Biochemist: A helical tyrosine marks this site on the target, an archaeal HEPN domain-containing protein.

The target reads: MAEIMDFEKCKREHFKKVEPDFDKIKSIIKVAEIRLKAIMQIQKDDETTSIIVEGYYEIIKELLVALLLKNSLKSDNHECLISYFKHNHKNYEYECMIIHQLKNIRNRINYEGILVKMPYLTANEPEFNHIINVLKDLIKVY

The starting 80-residue minibinder reads: NEAVEEFLEKYGSASPNFKKRTESALKRFEEVKDEGEEVEEARANLLRALSEFMDYLISQGKMTEEKKEELMEKFKEALQ

In silico complex, binder last:
């Protein structure tokens, strides 16, 4: 199983300092909520599962972007978003493992053309929603 | 923590994911004991994992809402 990228490597090579922008953070959260509502309206079957799984990944990825931005950081490297979360929020190592698996599956959908089947979504959807709630709580500015 | 481990022994086979999440949260809670604010977040995360696992068990017909409420009170007391 592939490992999440080393945090010190991410810090050296993949993080940039940026000014905090709390209006942008609020906008990212709002869009993530809209995306979640949209994917929950999609009929769940083996034909739509890959779209739903990609939707969950995009939501979680954007919330990780917002988490970094709250801490004056930016990264275009998806592995480093996860590495940041793991390093700075040690209560959530299990959640980071789930996110990393999801990223790898999304990459396989996009670059290998695999179709994700319902059992994966059924088993993991509670985890994705749990992670979304955790990230929203960590990002909350007020 | 004996209460959480007893629960996992009895119900853990029902969901590998919920079992792993609960075990991870328990391990972290035990590691950060007496470390201030981190222990409260670890405790809350463990209680959330247990509550959601029991919601799953209820959805599968393997537990009642009354049993969940009983166990949640037991866990809240045991994890103080």
């Amino acid at each position: 199983m592939a490992e999440i990228m080393d945090f010190e490597k991410c810090k050296r090579e993949h993080f940039k300092k940026v000014e905090p922008d709390f209006d942008k953070i609020k906008s990212i959260i709002k869009v993530a909520e809209i995306r979640l509502k949209a994917i929950m309206q999609i009929q769940k079957d083996d034909e739509t599962t890959s779209i739903i799984v990609e939707g969950y990944y995009e939501i979680i990825k954007e919330l990780l972007v917002a988490l970094l931005l709250k801490n004056s950081l930016k990264s275009d490297n998806h592995e480093c978003l996860i590495s940041y979360f793991k390093h700075n929020h040690k209560n959530y190592e299990y959640e980071c493992m789930i996110i990393h698996q999801l990223k790898n599956i999304r990459n396989r959908i996009n670059y290998e053309g695999i179709l994700v089947k319902m059992p994966y979504l059924t088993a993991n959807e509670p985890e994705f929603n749990h992670i979304i709630n955790v990230l929203k709580d960590l990002i909350k500015v007020y | 923590n004996e209460a959480v481990e007893e629960f996992l022994e009895k119900y853990g086979s029902a969901s590998p994911n919920f079992k792993k999440r609960t075990e991870s949260a328990l391990k972290r809670f035990e590691e950060v004991k007496d470390e201030g604010e981190e222990v409260e977040e670890a405790r809350a995360n463990l209680l959330r994992a247990l509550s959601e696992f029991m919601d799953y068990l209820i959805s599968q017909g393997k537990m009642t809402e009354e049993k969940k409420e009983e166990l949640m009170e037991k866990f809240k007391e045991a994890l103080q």

How do they meet?

Structural biologist: Every structure and outcome here is computed by a predictive model, not measured. Binder helices 2 and 3 face that tyrosine, Y94, the loop from K90 to Y92, and a helix bearing E127 and H130. Residues I number above 80 are the target's; the rest are the binder's.

Biochemist: What does K20V/R28N do? K20 lies against Y94, while R28 rests on K90 and hydrogen-bonds to N91.

Structural biologist: It comes out far behind the start in the prediction, with no reliable placement on the target. Both replacements are shorter and may not reach those partners.

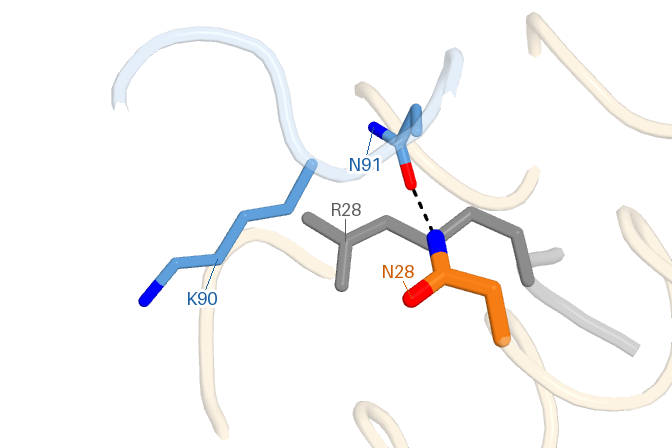
R28N beside K90 and N91, with the old side chain gray, the new one orange and target residues blue. Each close-up shows one of several predicted models, with close polar atoms joined by dashes; the text follows the consensus of the predictions, so the two can differ.

Biochemist: And A42Q/R48K? A42 grazes N91, and R48 brushes Y92, H130 and V134.

Structural biologist: The prediction puts it far behind too, without a trustworthy binding mode. Such light contacts don't explain that, though glutamine might crowd the loop.

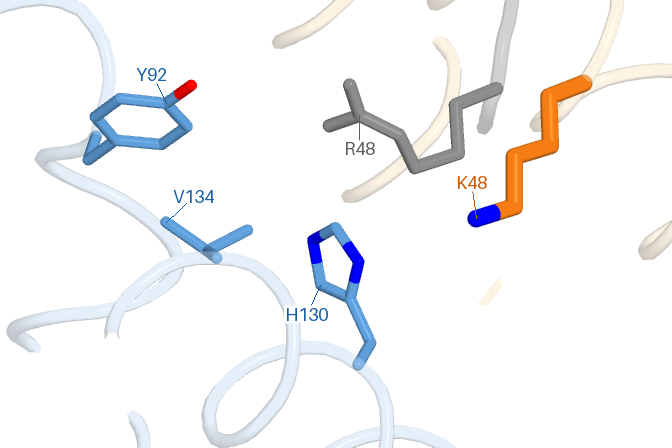
R48K near target Y92, H130 and V134.

Biochemist: In R21L/E41P, the arginine touches Y94, hydrogen-bonds to H130 and forms a salt bridge with E127. The glutamate hydrogen-bonds to Y92.

Structural biologist: That variant comes out behind. L21 touches Y94, E95 and H130, but its side chain cannot make polar bonds. P41 only skims the loop and may strain helix 3. N17 also loses its backbone hydrogen bond to Y94, and new links from R48 to D137 and E52 to H130 apparently don't compensate.

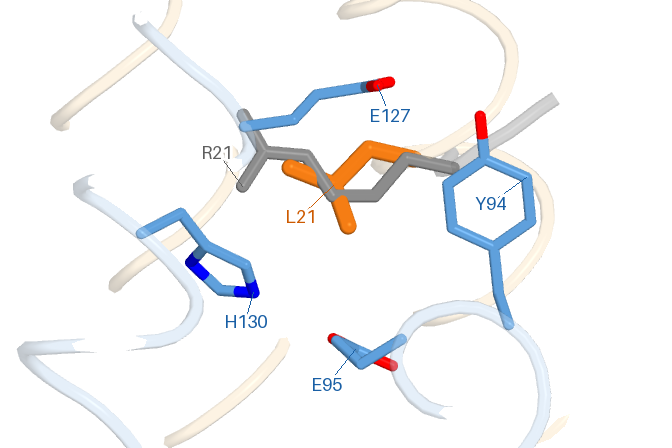
R21L among target Y94, E95, E127 and H130.

Biochemist: What about E40A, where the glutamate has no lasting target contact?

Structural biologist: It falls behind in the prediction. Alanine makes no contact either, yet the R21–E127 salt bridge disappears, as do the contacts of E41 and N45 with Y92. The effect seems indirect.

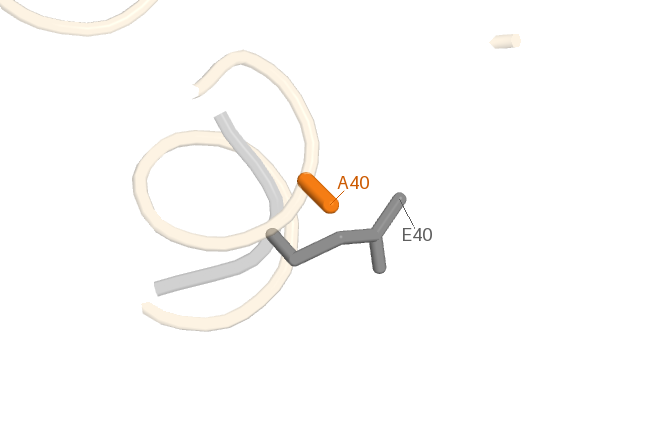
E40A, with no target residue close enough to draw.

Biochemist: G36P/E52D changes a loop glycine away from the interface and a glutamate that grazes H130.

Structural biologist: This comes out ahead and becomes the best design so far. Neither position gains a contact, but R21 switches its salt bridge from E127 to E95, E41 moves its hydrogen bond from Y92 to N91, and F18 leaves P126. Proline may stiffen the loop, though either mutation could be responsible.

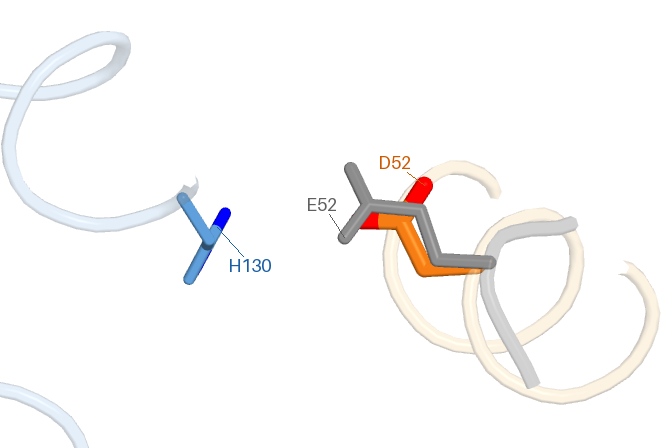
E52D next to target H130.

Biochemist: On that background, how does K20L/R28Q/E41T/R48K fare? K20 meets Y94, R28 holds K90 and N91, E41 bonds to N91, and R48 is peripheral.

Structural biologist: Far behind, with no convincing complex predicted. Changing R28 and E41 together may loosen the hold on N91, but I can't apportion the blame.

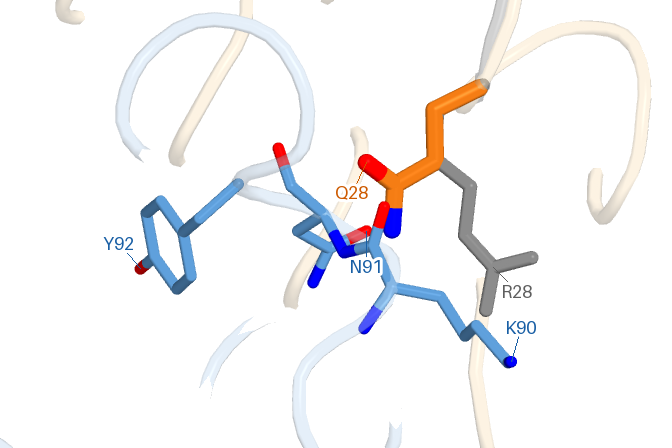
R28Q by target K90, N91 and Y92, overlaid on the earlier design's pose.

Biochemist: Take N17D/R28L. R28 sits on the loop, and N17 hydrogen-bonds to N124 and the A123 backbone, touches E127, and bonds to Y94 through its own backbone.

Structural biologist: It trails far behind the best design so far, and its placement is uncertain. Aspartate lacks asparagine's side-chain hydrogen-bond donor and would put negative charge near E127, while leucine cannot replace arginine's bond to N91. Either could matter.

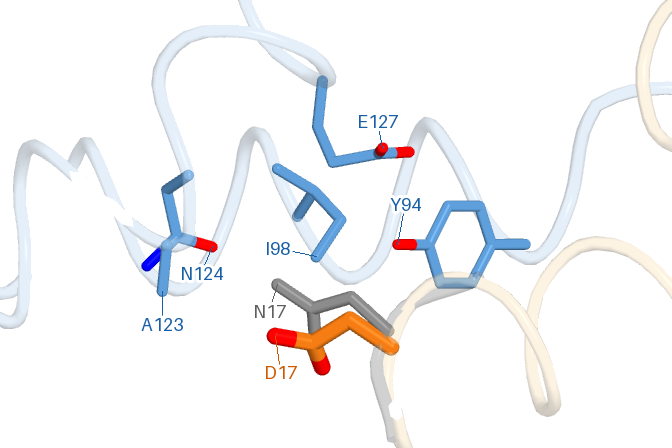
N17D with target Y94, I98, A123, N124 and E127, overlaid on the earlier design's pose.

Biochemist: And R21Y/E41Q? R21 now spans Y94, E95 and H130, with E41 on N91.

Structural biologist: The pair lands far behind in the prediction, lacking a dependable fit. Tyrosine cannot form the salt bridge with E95, which seems a likelier cause than the milder glutamine substitution.

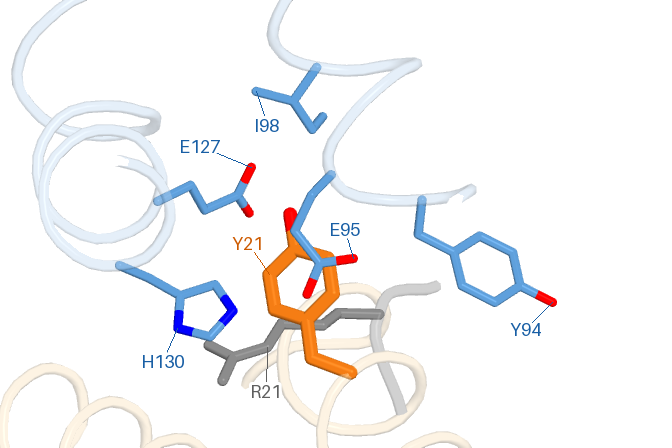
R21Y amid target Y94, E95, I98, E127 and H130.

Biochemist: Consider K20R/S24D/E41R/N45D. K20 lies on Y94, S24 skims E93 and Y94, E41 bonds to N91, and N45 bonds to that residue's backbone.

Structural biologist: It comes out far behind, with no credible docking. D24 might repel E93, and D45 could not donate a side-chain hydrogen bond to a backbone carbonyl, but these effects are entangled with the added arginines.

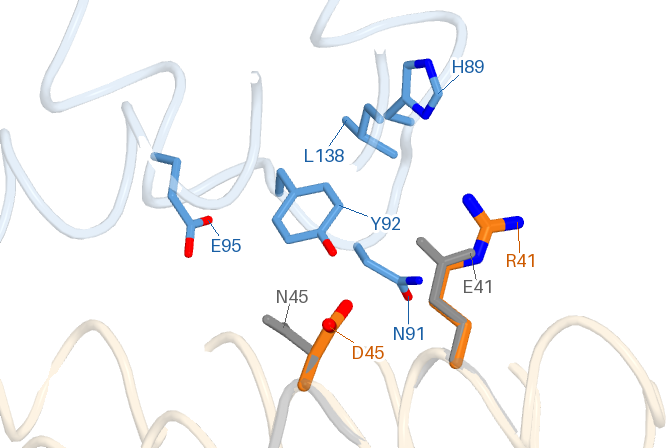
E41R and N45D near target H89, N91, Y92, E95 and L138, overlaid on the earlier design's pose.

Biochemist: What happens with A42F alone, at the alanine grazing N91?

Structural biologist: The prediction places it behind. The binder shifts, and F42 finds no stable partner. S15 picks up A123 and P126, and R21 returns to E127, but N17 and K20 lose contacts with Y94, and R21 no longer rests on H130. The ring is probably too bulky for the original arrangement.

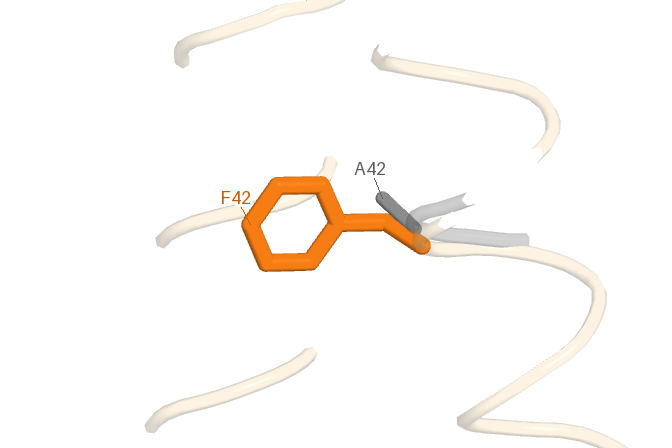
A42F, with the old binder overlaid on the new pose and no target residue close enough to draw.

Biochemist: And F18Q? That phenylalanine now only brushes E127.

Structural biologist: Glutamine comes out ahead, giving a new best design so far. Q18 hydrogen-bonds to E127, and S24 settles against Y94 and bonds to its backbone, although the R21–H130 and E41–N91 hydrogen bonds go. An amide likely suits the neighboring carboxylate better than a hydrophobic ring does.

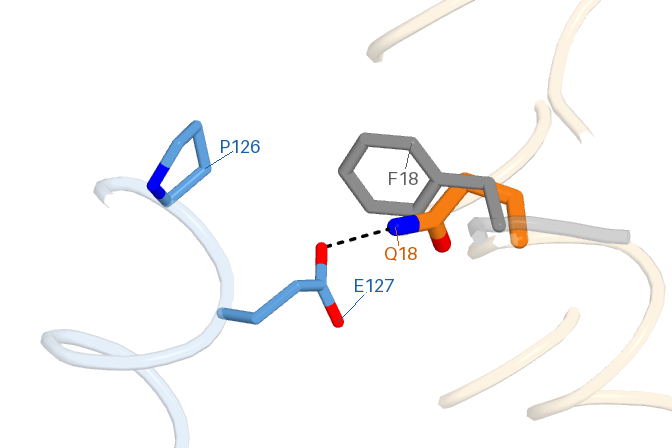
F18Q beside target P126 and E127.

Biochemist: With Q18 kept, what of N17Q/R28Q? N17 contacts A123, N124 and E127, and R28 still contacts K90 and N91.

Structural biologist: That drops far behind, and the prediction cannot place it with confidence. Both replacements can hydrogen-bond, so geometry or charge may matter: glutamine is longer than asparagine, and shorter than arginine as well as neutral.

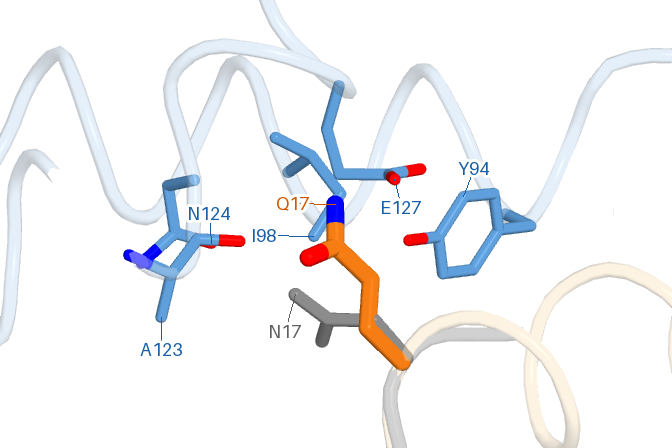
N17Q with target Y94, I98, A123, N124 and E127, overlaid on the earlier design's pose.

Biochemist: How about N1S/K20M/E41G/S59A? N1 and S59 make no regular target contact, K20 lies on Y94, and E41 now just grazes N91.

Structural biologist: Ahead in the prediction, so all four carry forward in the best design so far. M20 keeps Y94 and adds M97, G41 still grazes N91, and S1 and A59 stay clear. A flexible, nonpolar methionine plausibly suits that aromatic and sulfur-containing patch, but its contribution isn't isolated.

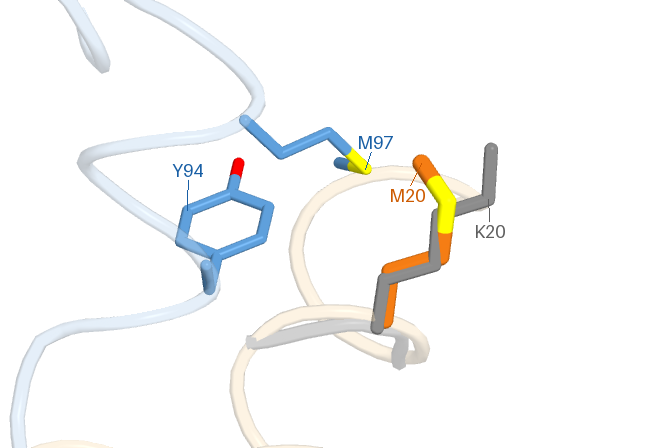
K20M against target Y94 and M97.

Biochemist: R28T/N45T changes the arginine on K90 and N91 and the asparagine bonded to the N91 backbone.

Structural biologist: The variant comes out far behind, with no well-defined complex. Short, branched threonines probably cannot reproduce those hydrogen bonds to the loop.

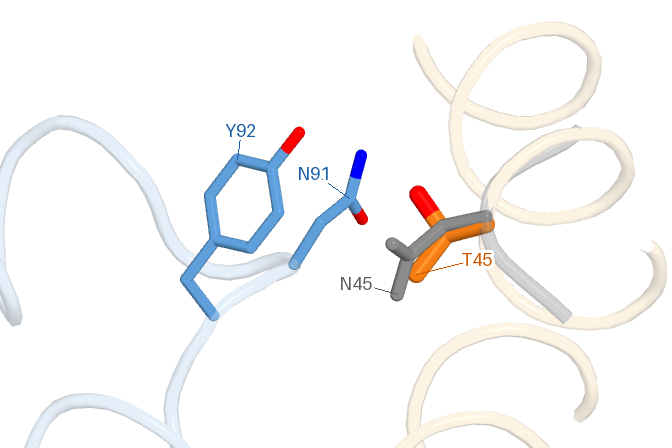
N45T near target N91 and Y92, overlaid on the earlier design's pose.

Biochemist: And G41P/N45D? G41 skims N91, and N45 lies against it, bonded to its backbone.

Structural biologist: The prediction leaves it far behind, with its position unresolved. Proline may distort helix 3, and aspartate again removes the amide donor.

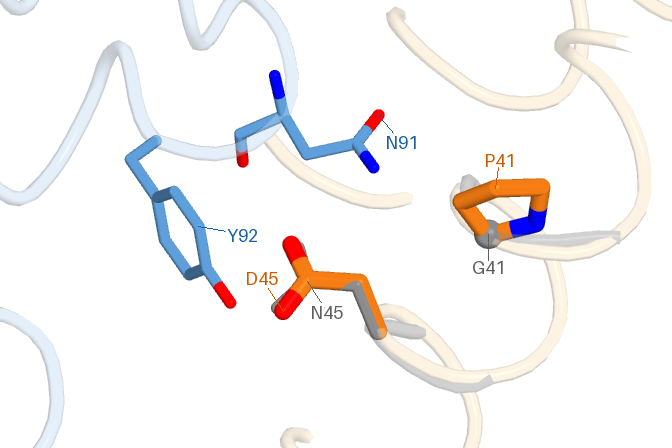
N45D and G41P by target N91 and Y92, overlaid on the earlier design's pose.

Biochemist: What does R21S/A42L give? R21 touches Y94 and H130 and pairs with E95, while A42 grazes N91.

Structural biologist: It comes out far behind, without a reliable orientation. Serine gives up arginine's reach and charge, and leucine adds bulk where phenylalanine already fared poorly, so both may contribute.

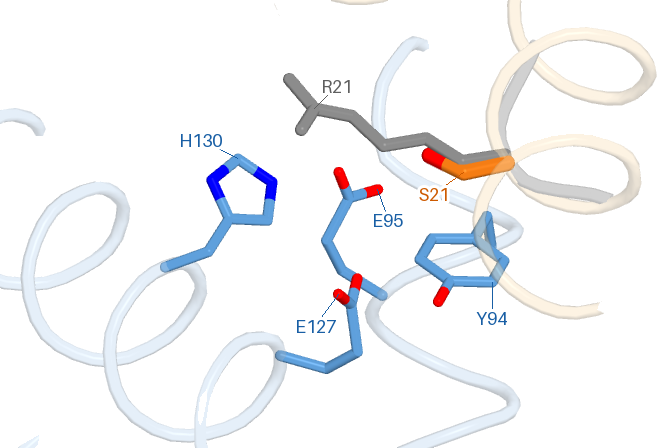
R21S among target Y94, E95, E127 and H130.

Biochemist: Which design is best overall?

Structural biologist: The one carrying N1S/F18Q/K20M/G36P/E41G/E52D/S59A. It comes out far ahead of the start in the prediction, with a confidently modelled interface.

Its sequence is: SEAVEEFLEKYGSASPNQKMRTESALKRFEEVKDEPEEVEGARANLLRALSDFMDYLIAQGKMTEEKKEELMEKFKEALQ

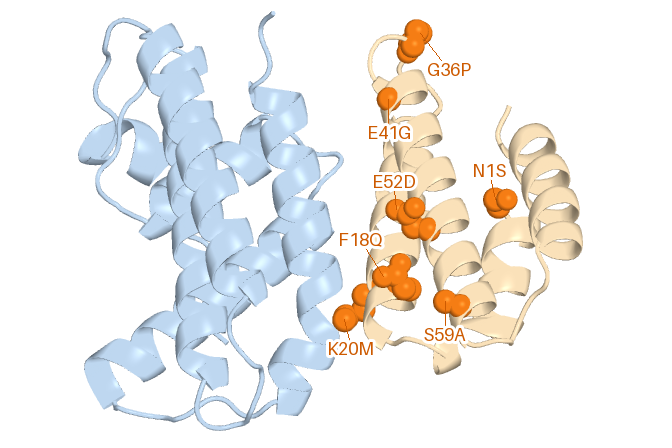
The final complex, with the target pale blue, the binder pale orange and side chains that differ from the start as orange spheres.

Biochemist: So what does this target want from a binder?

Structural biologist: The predictions favor a helix 2 that covers Y94: methionine at 20 reaching M97, a small serine at 24 bonding to the Y94 backbone, and arginine at 21 pairing with E95 and resting on H130. On one side, they favor amides, with N17 bonding to A123 and N124, and Q18 to E127. On the other, they favor R28 and N45 as hydrogen-bonding partners for N91.

They disfavor bulk at 42, proline at 41, and replacing N17, R21, R28 or N45. Apart from bulk at 42, those warnings rest entirely on combined mutations, so they are inferences. Even E40, which has no lasting contact, is predicted to be better kept than trimmed to alanine.